Binder variants against the PNPLA domain of NTE1

A phenylalanine projected from a target strand at the centre of this site, where both a strand and a helix of the binder leaned on it. The target was the PNPLA domain of lysophospholipase NTE1 from Debaryomyces hansenii, and its partner was a 72-residue minibinder. All structures and outcomes here were computed rather than measured, so real binding may differ.

Target: LVLGGGGSRGISHVGVVMALEKHGIPIDLIGGTSIGSFVGGLYAKDYNIVSIYGRAKRFAKRVSSWWRMVLDLTYPVTSYITGYEFNRGIWKIFGSSEIEDFWIRYFCNSTNITNSTMDIHESGFSWRFIRASMSLAGLLPPITYGGSMLLDGGYLDNLPVMEMK

Starting binder: PRPRIVVLMSPEQKIVVVLDTDGNINIYESTDDDSDLGGDLTLTLVEEEEVESMFDSDRRLIEAALDWFRRN

A model of the two together, with the target as the first chain:
Amino acid sequence: LVLGGGGSRGISHVGVVMALEKHGIPIDLIGGTSIGSFVGGLYAKDYNIVSIYGRAKRFAKRVSSWWRMVLDLTYPVTSYITGYEFNRGIWKIFGSSEIEDFWIRYFCNSTNITNSTMDIHESGFSWRFIRASMSLAGLLPPITYGGSMLLDGGYLDNLPVMEMK
Amino acid sequence: PRPRIVVLMSPEQKIVVVLDTDGNINIYESTDDDSDLGGDLTLTLVEEEEVESMFDSDRRLIEAALDWFRRN
């Protein structure tokens, strides 16, 4: 089953997990960055690929619509990408669940722009760190935690705005 | 004990790390970005030299996963 179209990268991650399950290959650890942290966290938390497939598809549709509005560049940011619907979606799925309590061992990362490091999140509230891992500058606000400002985990490669004095 | 399997999900890559029972580490990446989810999953072995050419974020994610297993 191919779920093509924009915003489908999260659906591709579901495909890897489906293939491993189909071949009876158990997964011992899941790590994620950005949208991968969401998909990976969803699977690690519930360990039910059928349920997760539906939820991931609905979330990808929400994010895809939001991304399309941004790509048009003619739409006000506050109409759909205020972060409210995004945060609500994260909360509805992860709520008060903690990473260390997930069915499958899991971690996600974020870019700590305060310390210019990649932070690995192996414990704590899943909603907080998954949301931080998905915080694309200009689209979603950064997450502040422990005196640090956390952005999307992929930014380590693209920190050209970091001052290197 | 059986081989331990890590799935790493990044925006650019779908990476599977296999830690076999002898302690060998094999890193695979999917070459099918938007291909058939219900079709074949093609995993290509990533040589050690190729790991150094990966995006820093992907390489560090792999390193984090390996460090996690060394601790556990």

The binder's first strand paired with the target's backbone from Asp28 to Thr33, placing binder Leu8 against that phenylalanine, Phe107. Leu61, Ala64 and Ala65 of the binder's second helix also packed on the ring, while the start of that helix met target Asp157. This binder served as the first running best.

The first design, Asn72Tyr, left the modelled interface about as good as before. The binder's terminal asparagine had no stable partner, whereas tyrosine lay against target Arg105 and hydrogen-bonded to it. That extra contact brought no net benefit, and the substitution was not kept.

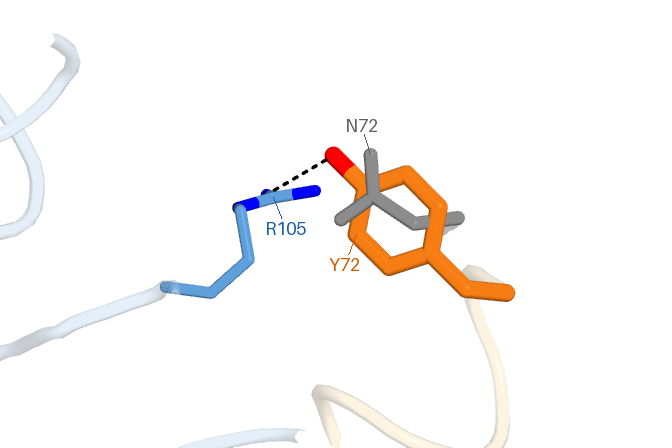
Asn72Tyr beside target Arg105, with the old side chain in gray, the new one in orange and the target in blue. Here and below, any dashes link polar atoms that lie close in one sampled model; the text goes by what most predictions agree on, which may be fewer bonds.

Leu37Gly + Gly38Ala made little difference to predicted binding. Binder loop residue Leu37 had packed on target Ile11 and Ser12; glycine only grazed target residues 7 to 9, and position 38 remained unengaged. New backbone hydrogen bonds from binder Gly39 to target Gly5 and Gly6 may have offset the lost packing. The starting binder stayed in place.

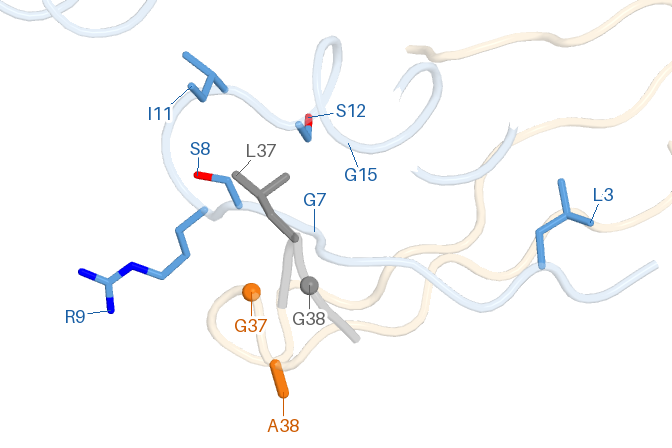
Leu37Gly + Gly38Ala, with target residues including Arg9, Ile11 and Ser12.

With Pro11Lys + Phe55Arg, the modelled interface improved greatly. Pro11, in the loop after the binder's first strand, had touched target Thr33 and Ser34 and made a backbone hydrogen bond to Arg9. Lysine kept the Ser34 contact and formed a salt bridge with target Asp152. Just before the binder's second helix, Arg55 packed on target Asp157 as phenylalanine had, but could also pair with its charge. Because the substitutions came together, neither could be credited alone. This became the running best.

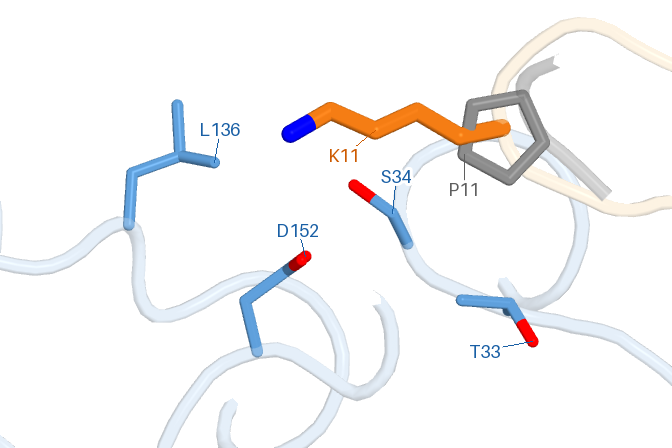
Pro11Lys with target Thr33, Ser34, Leu136 and Asp152.

Predicted binding held roughly level with Lys14Asn + Ser57Arg. On the binder's second strand, asparagine gave up packing on target Ser12 but added a hydrogen bond to His13. In the helix, arginine traded serine's side-chain hydrogen bond to target Asp157 for one to the backbone of Gly154. The pose shifted and binder Leu61 left target Phe107, so gains and losses may have cancelled. The pair was set aside.

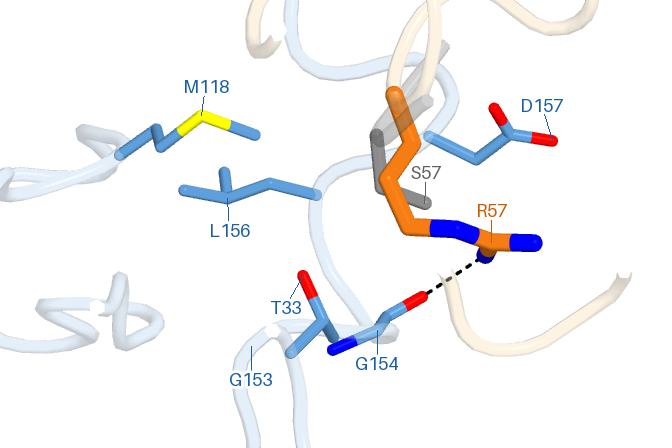
Ser57Arg among target residues including Gly154, Leu156 and Asp157.

Asp40Ser was predicted to weaken binding and was dropped. The aspartate, in a binder loop, had rested on target Val2, while serine made backbone hydrogen bonds along target Gly4 to Gly6. Binder Lys14 lost its packing on target His13, but the contacts did not clearly explain the decline.

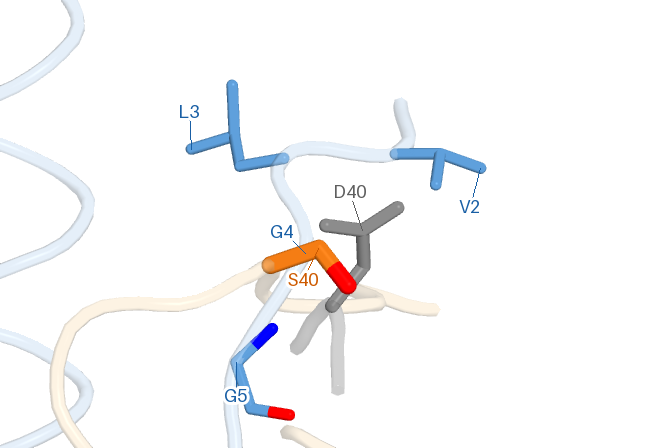
Asp40Ser alongside target Val2, Leu3, Gly4 and Gly5.

Lys11Asp improved the modelled interface slightly and became the running best. It replaced the salt bridge to target Asp152 with two nearby negative charges and lost the packing on target Ser34, so the contacts offered no explanation. The result did suggest that the earlier large gain had not depended on the Lys11 salt bridge.

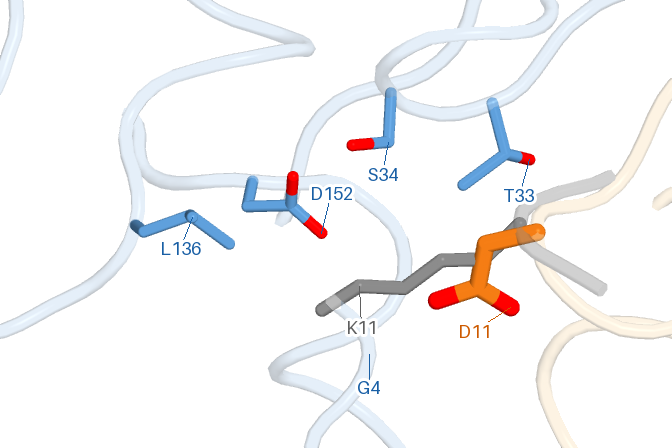
Lys11Asp with target residues including Thr33, Ser34 and Asp152.

Under Ile5Lys + Val7His, the modelled interface deteriorated severely. Both positions lay in the binder's pairing strand, where Ile5 had packed on target Ile25 and Val7 on target Ile27. The variant could not be placed reliably and was discarded. Charged or polar side chains probably suited this hydrophobic patch poorly.

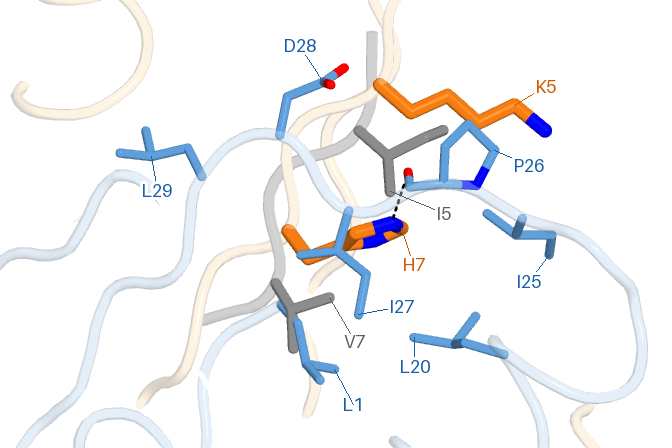
Ile5Lys + Val7His with target residues including Leu20, Ile25 and Ile27.

Leu8Tyr was predicted to weaken binding sharply. Binder Leu8 had fitted against target Gly31 and Phe107, and with tyrosine no trustworthy arrangement of the complex emerged. The larger, hydroxyl-bearing ring plausibly lacked room there, and leucine was retained.

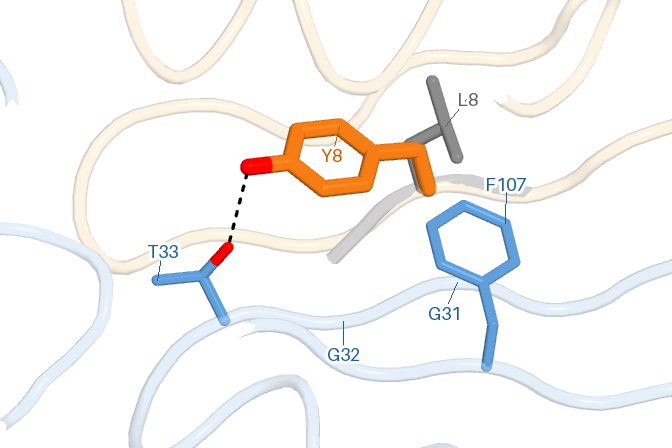
Leu8Tyr beside target Gly31, Gly32, Thr33 and Phe107.

Lys14Leu had no appreciable effect on predicted binding. Leucine lost lysine's contacts with target Ser12 but still packed on His13 and Val16. Taken with the asparagine variant, this suggested that binder position 14 did not need a positive charge. The running best was unchanged.

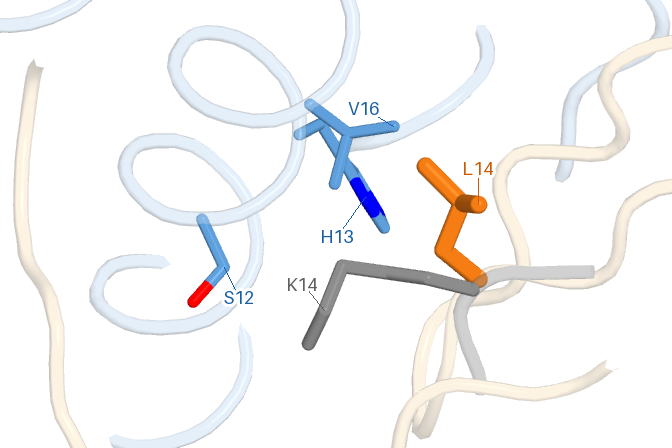
Lys14Leu with target Ser12, His13 and Val16.

Met9Leu + Leu37Asp neither improved nor worsened the modelled interface noticeably. Binder Leu9 preserved the strand's backbone hydrogen bonds and the packing on target His13 and Gly36, although it no longer reached Val39 and Gly40. Binder Leu37, which in the running best lay on target Met18 and Tyr53, gave way to an aspartate with no lasting contact. Neither substitution was carried forward.

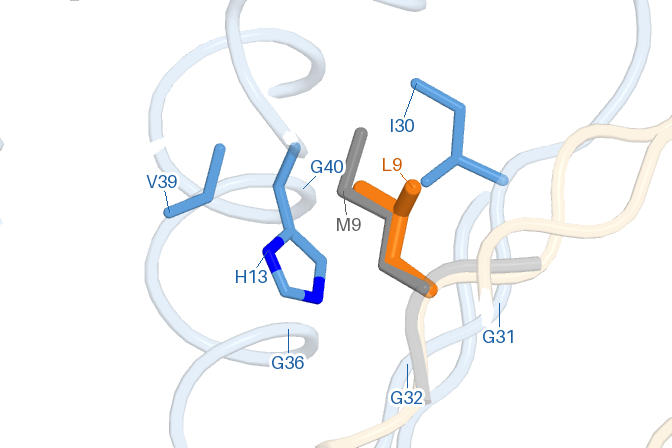
Met9Leu among target residues including His13, Gly36, Val39 and Gly40.

For Asp56Tyr + Asn72Trp, the prediction was weaker binding. In the binder helix, tyrosine kept the contacts with target Leu156 and Asp157 and added Met118 and Met164, while the terminal tryptophan reached target Arg105. Elsewhere, binder Arg2 lost its hold on target Pro26 and Asp28, which may have helped outweigh the new aromatic packing. The design was rejected.

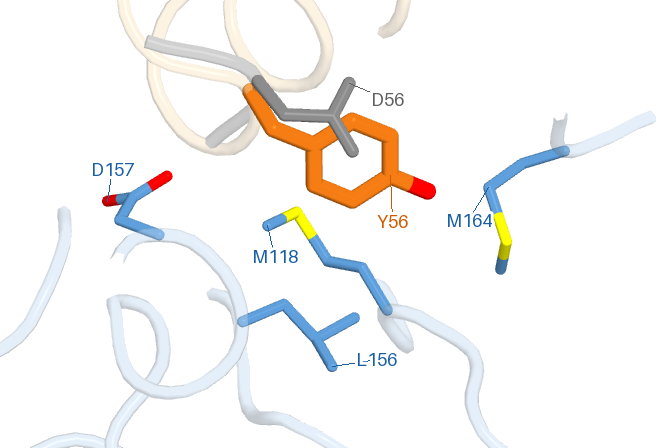
Asp56Tyr with target Met118, Leu156, Asp157 and Met164.

With Leu37Gly alone, the modelled interface deteriorated, so leucine stayed. Glycine lost the packing on target Met18 and Tyr53, and binder Arg2 again let go of target Pro26 and Asp28. Since two paired designs had tolerated losing Leu37, the cost probably depended on the surrounding sequence and the loop's conformation.

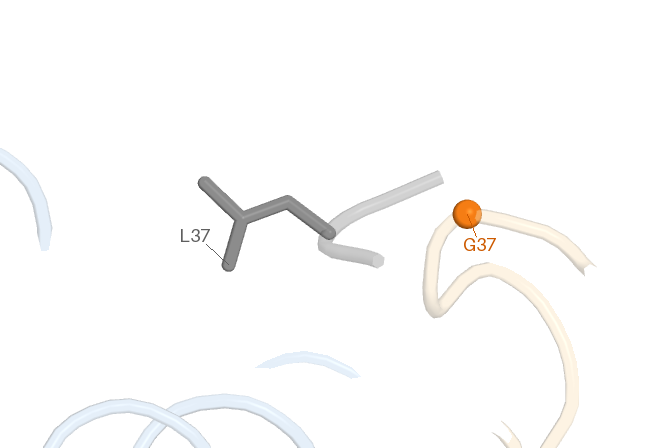
Leu37Gly, with the old binder laid onto the new pose and no target residue near enough to draw.

Ser35Tyr left predicted binding essentially where it was. This previously unengaged binder loop position now packed on target Gly15 and made a backbone hydrogen bond to Ser12, while binder Arg60 came off target Leu156. The substitution was not adopted.

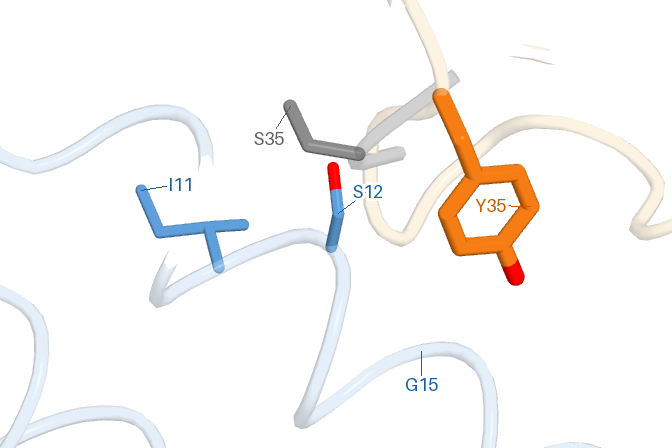
Ser35Tyr near target Ile11, Ser12 and Gly15.

Leu8Val caused a large deterioration of the modelled interface and was discarded. The shorter side chain only brushed target Gly31 and no longer reached Phe107, which also lost its contact with binder Leu61. With tyrosine apparently too large and valine too small, this position seemed to demand a close fit.

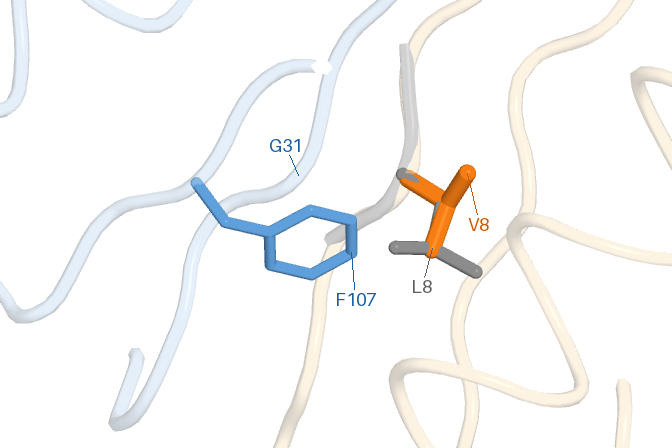
Leu8Val beside target Gly31 and Phe107.

Ile5Lys by itself was predicted to weaken binding greatly, and isoleucine remained. Lysine kept the backbone hydrogen bonds to target Asp28 and Leu29 and still touched Ile25, so the penalty may have come from placing a charge against a hydrophobic surface or losing a good strand-forming residue. This substitution could account for the earlier Ile5Lys + Val7His result, leaving the histidine's own effect unknown.

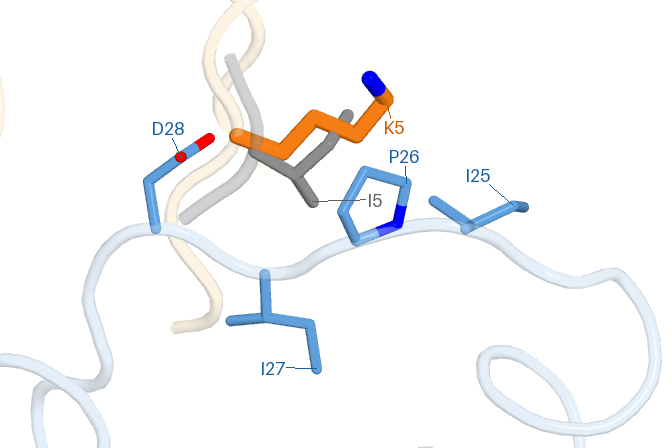
Ile5Lys with target Ile25, Pro26, Ile27 and Asp28.

Val7Leu was predicted to strengthen binding and became the running best. Leucine preserved the strand pairing and the contact with target Ile27 while extending to target Leu20. Nearby, binder Met9 exchanged target Gly40 for Val17. The extra carbon probably filled the hydrophobic space beside the target helix more completely.

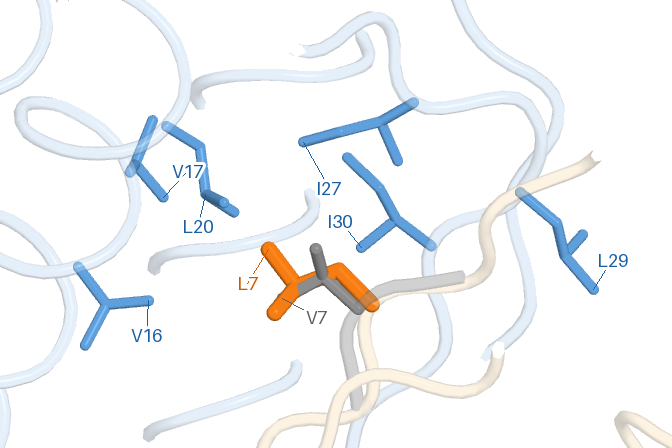
Val7Leu among target residues including Val17, Leu20 and Ile27.

The best design overall was therefore Val7Leu + Pro11Asp + Phe55Arg. Its modelled interface was greatly improved over the start, although it was predicted with only moderate confidence.

Final binder: PRPRIVLLMSDEQKIVVVLDTDGNINIYESTDDDSDLGGDLTLTLVEEEEVESMRDSDRRLIEAALDWFRRN

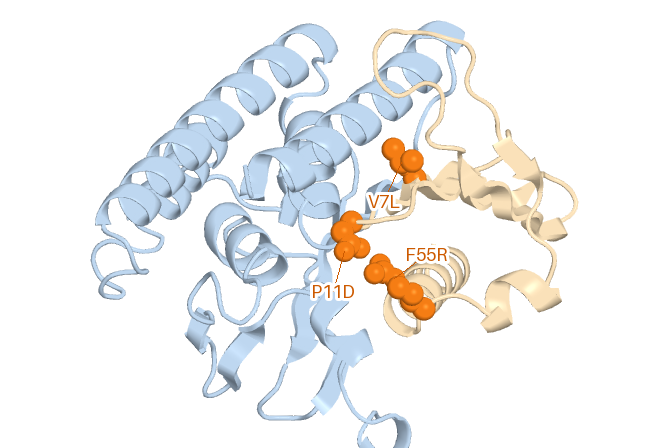
The final complex, with the target in pale blue, the binder in pale orange and the side chains of Val7Leu, Pro11Asp and Phe55Arg as orange spheres.

Against this target, the predictions favored a binder strand paired with target Asp28 to Thr33 and carrying well-fitted aliphatic side chains: isoleucine at binder position 5, leucine at 7 to reach target Leu20, and leucine at 8 against target Phe107. Position 9 appeared to accept methionine or leucine, and position 14 tolerated varied chemistry. The binder helix completed the interface, with Leu61 and Ala64 on target Phe107. Arginine at binder position 55, facing target Asp157, was favored together with aspartate or lysine in place of Pro11, although their shares were never separated. Extra aromatic contacts at the periphery brought no predicted gain, and Asp40Ser and the lone Leu37Gly were unfavorable. Above all, the predictions argued against lysine at position 5 and against a bulky ring or a shorter side chain at position 8.